# Side-chain choices for a minibinder against a bacteriocin immunity protein

A protein surface that mixes oily and charged side chains poses a chemical problem: a binder has to cover the hydrocarbon without stranding polar groups away from water. This site on a bacteriocin immunity protein from Streptococcus is such a surface, with isoleucine, methionine and tyrosine lying among lysine, arginine and glutamate.

Target sequence: MISTHSNKKEVKLTKLLDDCLDSKLSQSERVILQKAKSDLEKKSSYFPRIVADLESSLRPLAINQKLSDSVKLLYMTITSHEYKNKGLGIGLMSIGQWL

Starting minibinder, 89 residues: SIEIMRKEGKVLRKKGEVKILLKKAEKKIKFRKEVESLRINAGVLVNAFATILEMGEEELGKQRILNGFDTTAKQLSKIMSKLRQIIAS

Predicted complex (target, then binder):
Amino acid sequence: MISTHSNKKEVKLTKLLDDCLDSKLSQSERVILQKAKSDLEKKSSYFPRIVADLESSLRPLAINQKLSDSVKLLYMTITSHEYKNKGLGIGLMSIGQWL
Amino acid sequence: SIEIMRKEGKVLRKKGEVKILLKKAEKKIKFRKEVESLRINAGVLVNAFATILEMGEEELGKQRILNGFDTTAKQLSKIMSKLRQIIAS
């Protein structure tokens, strides 16, 4: 049951990462996203850790409004309630609901 | 012929009216796209700031939280300035 939901989130995140990597990115964005994709493919960490590390790496760019347009969608997705675990931090209300 | 010249004048007036309507429609579409872009930028900023707050004062330090508030305020002011420019145009 729970593993089925994790697989769907992993597939969606992988597709978002691929879409971003096919777009114009800064060097910093490309390195960050490539690491997250590698971690997902190799399953080197459990999924919530991969999401948290990706968010933490992108956060300085998000605060300073330096995210590429494609990466903005990725960032809003990984900071949504569906992707944030309450035990690792409070999930935000749905971004689409508020914005 | 007088009739032909009157019809040609009527056609030119209609073309001018259509051109004005198209410009108004283009301006509305541009406005909607610019506001949506600013909304997305604000959403990214809010989510980043909320994530900082989730880390808590003890983990992040009071000075870093204050700097985050200051940075957030500056970025929101830039978004507001862009919105004012859009409304004034």

Every structure and every effect on binding described here is predicted by computation, not measured.

At the start, the binder's second helix supplies most of the interface, with help from Thr71 and Gln75 on helix 3. Each candidate is made from, and compared with, the best design so far, called the parent sequence.

1. With N41H on helix 2, predicted affinity falls sharply. The binder's Asn41 hydrogen-bonds to target Lys72, whereas the histidine candidate cannot be placed reliably on the target. A bulkier ring may be unable to accept that bond where the amide does. Asn41 stays.

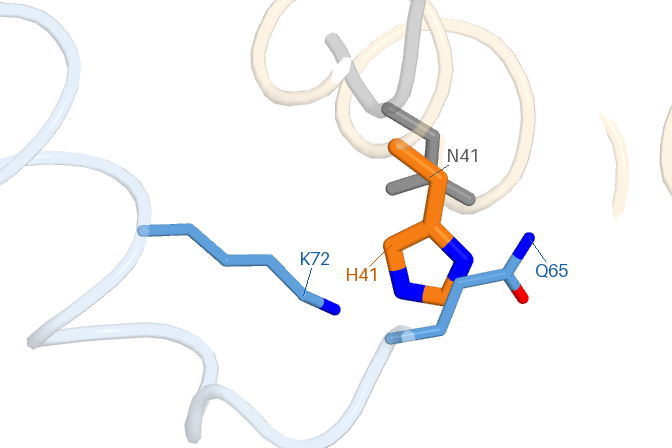
N41H beside target Gln65 and Lys72, with the old side chain in gray, the new one in orange and target residues in blue. The close-ups each come from a single predicted structure, whose polar contacts are dashed; the text counts only contacts that most of the models share.

2. The mutation V44F brings a steep fall in predicted affinity. Val44, on binder helix 2, nestles among target Ala62, Lys72, Tyr75 and Met76. No dependable bound structure emerges with phenylalanine, which suggests that the ring is hard to fit into a space suited to valine. The parent sequence is retained.

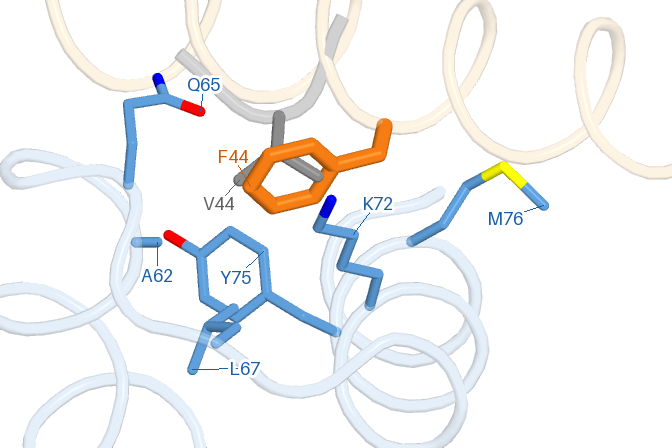
V44F among target Ala62, Lys72, Tyr75 and Met76.

3. L45I leaves predicted affinity about level. On binder helix 2, Leu45 rests against target Ile63, while isoleucine leans toward Gln65, and binder Thr51 loses its contact with target Arg59. The two isomers are similarly greasy and seem to offer comparable packing, so leucine remains.

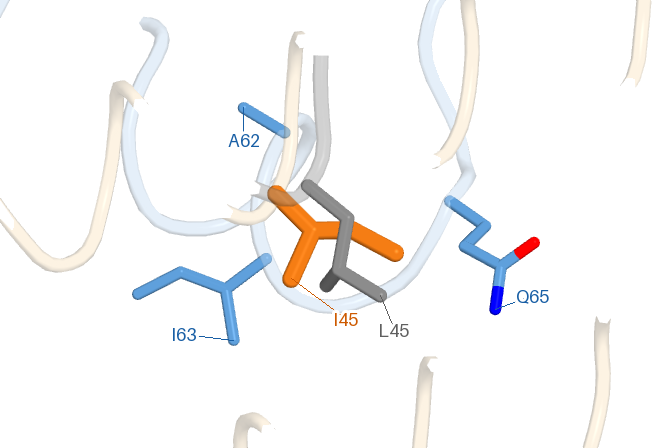
L45I with target Ala62, Ile63 and Gln65.

4. On helix 3 comes G68D, and predicted affinity rises. The binder's Gly68 makes no lasting contact, but aspartate reaches target Ile63. Since isoleucine has no charge, the benefit probably comes from added packing or from replacing a flexible glycine in a helix. Binder Ala48 and Thr51 lose touch with target Ile63 and Arg59, respectively, yet G68D joins the parent sequence.

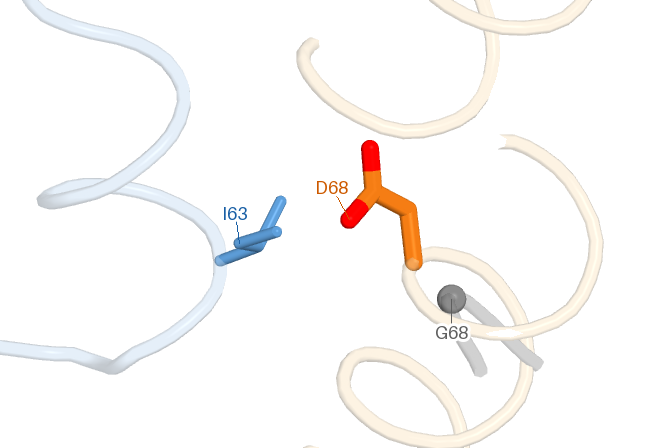
G68D next to target Ile63.

5. When A48R and A50W enter helix 2 together, predicted affinity falls a long way. Binder Ala48 sits against target Tyr75, and Ala50 only grazes target Ile95. Two much larger side chains leave the binding arrangement uncertain. Crowding is plausible, but this candidate cannot show which mutation is responsible, and neither is kept.

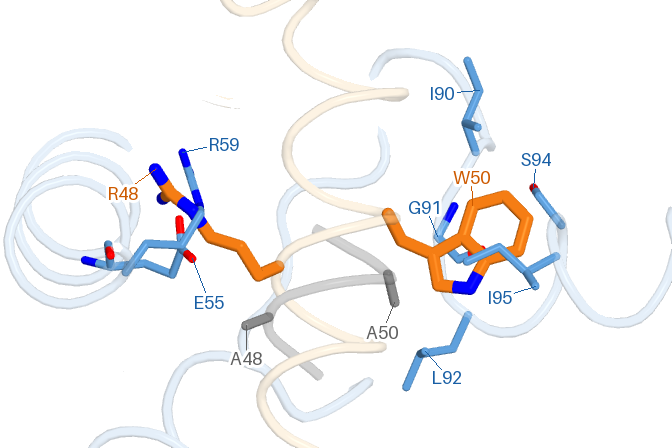
A48R and A50W laid onto the earlier design's pose, near target Glu55, Arg59, Leu92 and Ile95.

6. V44W sends predicted affinity far below that of the parent sequence. In place of valine's fit among target Ala62, Lys72, Tyr75 and Met76, there is no trustworthy model of the complex. Tryptophan is larger even than phenylalanine, again pointing to limited room. The binder keeps Val44.

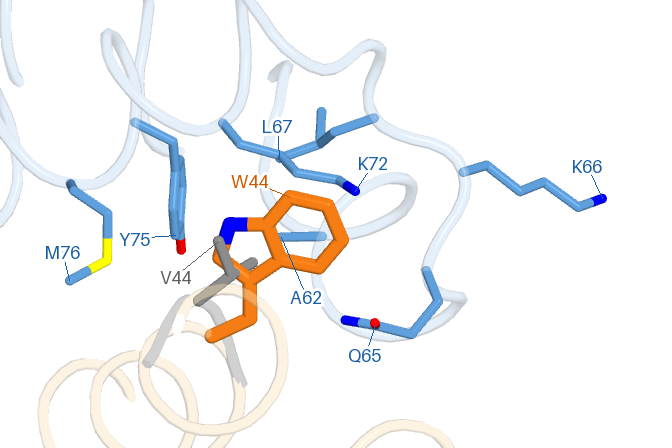
V44W superimposed on the earlier design's pose, amid target Ala62, Lys72, Tyr75 and Met76.

7. The next candidate pairs I40Q with L53Y on helix 2, and predicted affinity falls heavily. Binder Ile40 lies against target Lys72, while Leu53 has no regular partner on the target. Glutamine might give up hydrophobic packing, or tyrosine might disturb the binder's own fold. With no reliable structure for the pair, the cause stays open, and both are dropped.

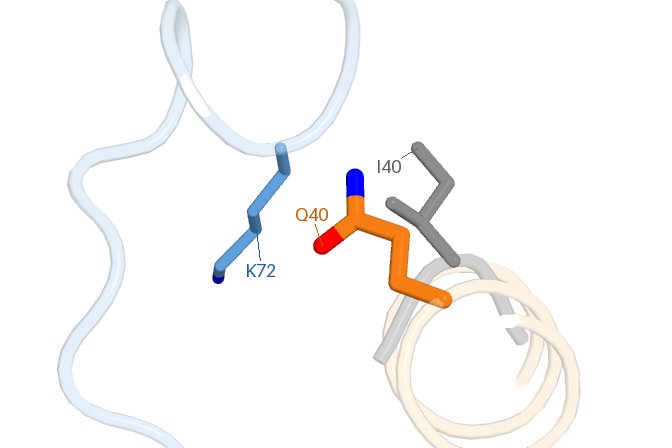
I40Q laid onto the earlier design's pose, beside target Lys72.

8. With T72I on helix 3, predicted affinity rises. The binder's Thr72 just brushes target Ile63, whereas isoleucine settles against it. Exchanging a hydroxyl for a larger hydrocarbon branch likely covers this oily side chain more fully. T72I is carried forward alongside G68D.

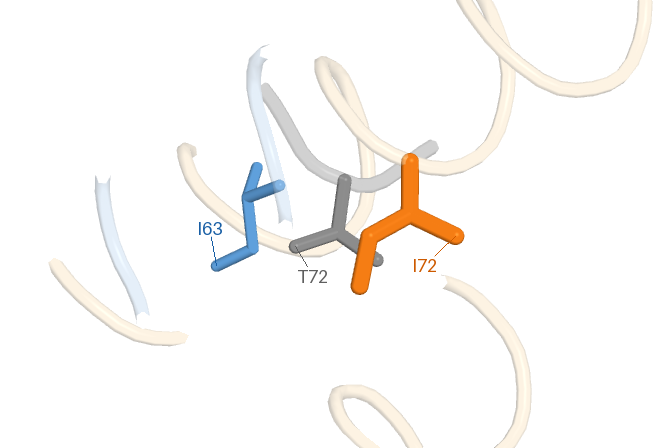
T72I alongside target Ile63.

9. M55N makes little difference to predicted affinity. Met55, on binder helix 2, skims target Arg59 and Met93, and asparagine has equally faint contact with Arg59 and Ile90. Neither side chain appears engaged enough for the change in polarity to matter. The parent sequence stands.

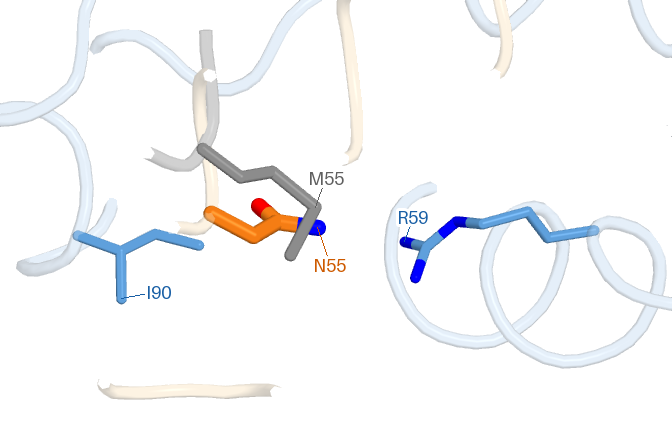
M55N near target Arg59 and Ile90.

10. Combining K15I on helix 1 with M55L on helix 2 makes predicted affinity rise. Binder Lys15 has no consistent contact, but Ile15 meets target Trp98. The binder also shifts, bringing its Lys19, Leu22 and Ala42 against the same tryptophan. Binder Leu55 keeps only a glancing contact with target Arg59. The new cluster around the broad indole ring is an appealing explanation, although neither mutation is tested alone. Both enter the parent sequence.

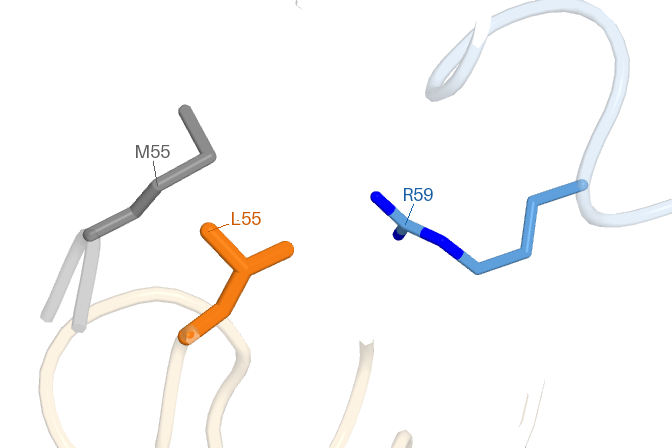
M55L near target Arg59, with the old binder laid onto the new pose.

11. V44F returns, now with A50Y, and predicted affinity falls. Binder Phe44 retains valine's four neighbours and adds target Gln65 and Leu67. Binder Tyr50 presses against target Ile95 and Gly96, where alanine only grazes Lys84 and Ile95. The added contacts do not explain the loss. Strain from extra bulk would fit the earlier results at position 44, but tyrosine may contribute too. Neither is adopted.

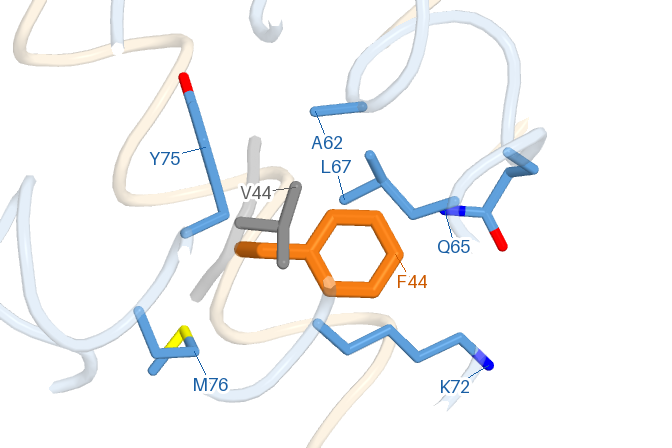
V44F surrounded by target Ala62, Gln65, Leu67, Lys72, Tyr75 and Met76.

12. After K19A on helix 1, predicted affinity holds roughly steady. Binder Lys19 hydrogen-bonds to the backbone of target Ser94 and lies along Trp98, while alanine scarcely reaches Leu99. Binder Leu22, Ala42 and Val46 also leave Trp98. New contacts may compensate: binder Arg39 meets target Leu99 and hydrogen-bonds to its backbone, and binder Asn41 touches target Gln65. Lys19 stays.

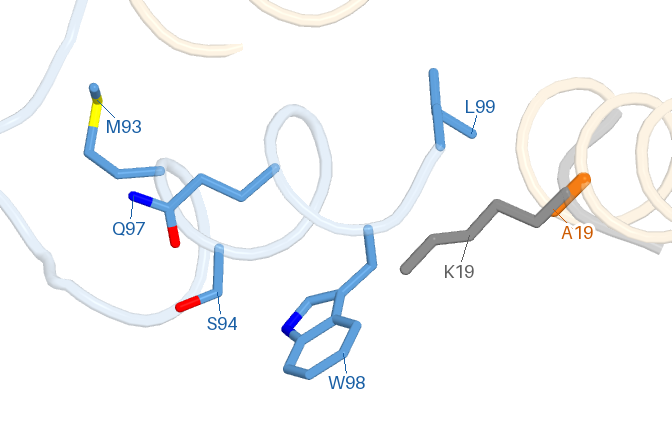
K19A with target Ser94, Trp98 and Leu99.

13. L12H and D68Y together leave predicted affinity essentially unchanged. On binder helix 1, histidine loosens the contact that Leu12 makes with target Ile95. On helix 3, tyrosine preserves aspartate's contact with target Ile63 and adds both packing and a hydrogen bond to Arg59. A loss and a gain may cancel, or both may be minor. Neither mutation is carried forward.

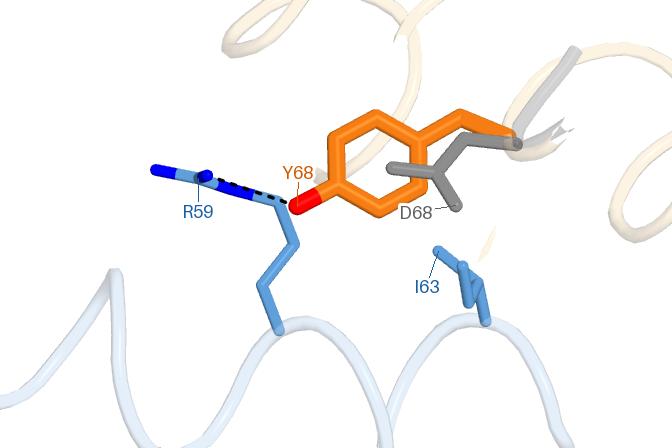
D68Y beside target Arg59 and Ile63.

14. I52V and E54D shorten two side chains on helix 2, and predicted affinity hardly moves. Valine retains only a trace of isoleucine's contact with target Arg59. Aspartate gives up glutamate's packing against target Lys84 and Leu88 but keeps the salt bridge to Lys84. The charge pair may matter more here than chain length. The parent sequence is unchanged.

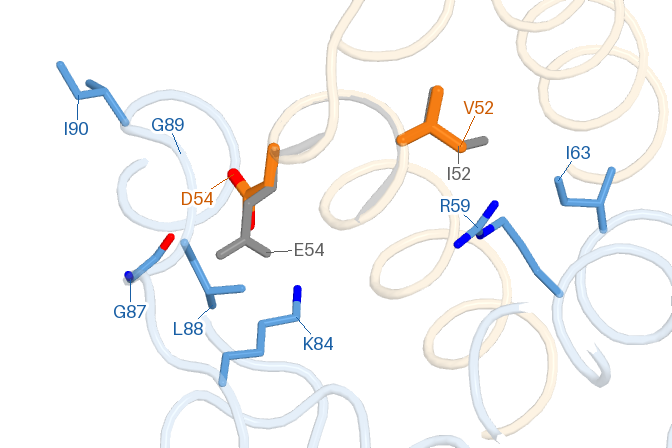
I52V and E54D near target Arg59, Ile63, Lys84 and Leu88.

15. With A50E on helix 2, predicted affinity stays much the same. Alanine's light contacts with target Lys84 and Ile95 give way to glutamate resting against Leu92, with no new salt bridge. The position apparently accepts a longer, flexible side chain without profiting from it, and the binder keeps Ala50.

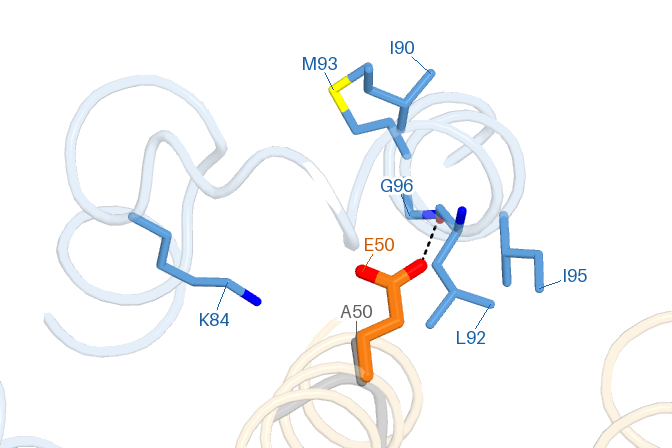
A50E among target Lys84, Leu92 and Ile95.

16. A48L produces a large fall in predicted affinity. The alanine methyl on binder helix 2 fits against target Tyr75, whereas leucine meets Arg59 and Ile63 instead. Nearby, binder Leu45, Asn47 and Thr51 lose packing against target Ile63, Met76 and Glu55, respectively. Some contacts appear, including a hydrogen bond from Asn47 to the Met76 backbone, but the extra bulk seems to unsettle the helix's fit. That reading also suits the candidate containing A48R. Ala48 stays.

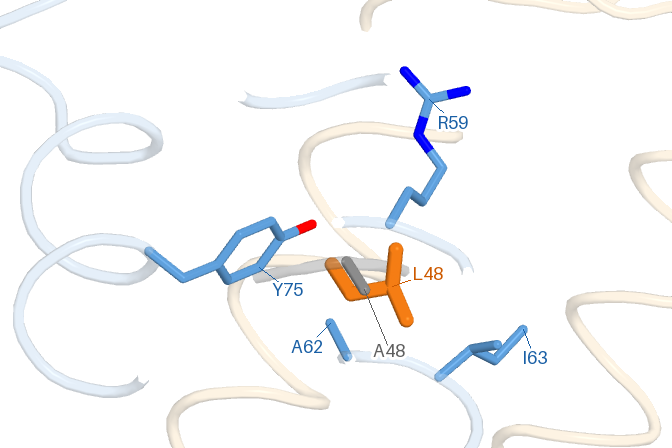
A48L with target Arg59, Ala62, Ile63 and Tyr75.

The best design overall is candidate 10, which carries K15I, M55L, G68D and T72I. Its predicted affinity is far above that of the starting design, and its interface is modelled with confidence.

Final sequence: SIEIMRKEGKVLRKIGEVKILLKKAEKKIKFRKEVESLRINAGVLVNAFATILELGEEELGKQRILNDFDTIAKQLSKIMSKLRQIIAS

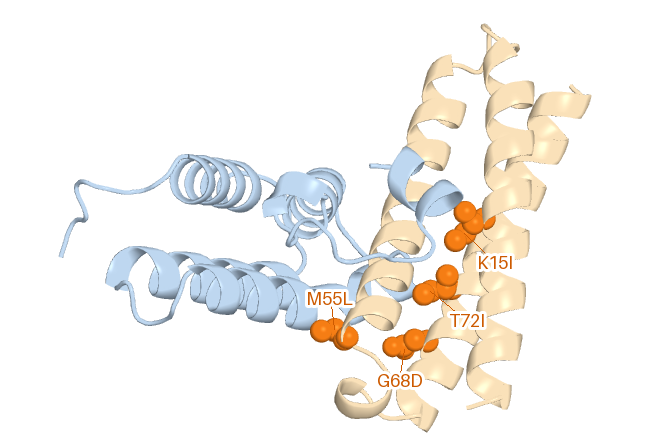
The whole final complex, with the target in pale blue, the binder in pale orange and side chains that differ from the start as orange spheres.

Against this target, the predictions favor a close-fitting helix 2 with compact side chains at its centre: valine at binder position 44, among target Ala62, Lys72, Tyr75 and Met76, and alanine at 48, against Tyr75. Polar partners flank that centre, with binder Asn41 bonding to target Lys72, Asn47 to target Thr79, and an acidic residue at 54 pairing with target Lys84.

They also favor covering two hydrophobic patches. Target Ile63 is best served by isoleucine at binder position 72 and a side chain long enough to reach it at 68. Target Trp98 is covered by helix 1 in the design that combines Ile15 with Leu55. Binder positions 19, 45, 50 and 55 each tolerate at least one substitution. The changes to avoid, on these predictions, are aromatic rings at 44, bulky residues at 48, histidine at 41, and the pairing of I40Q with L53Y.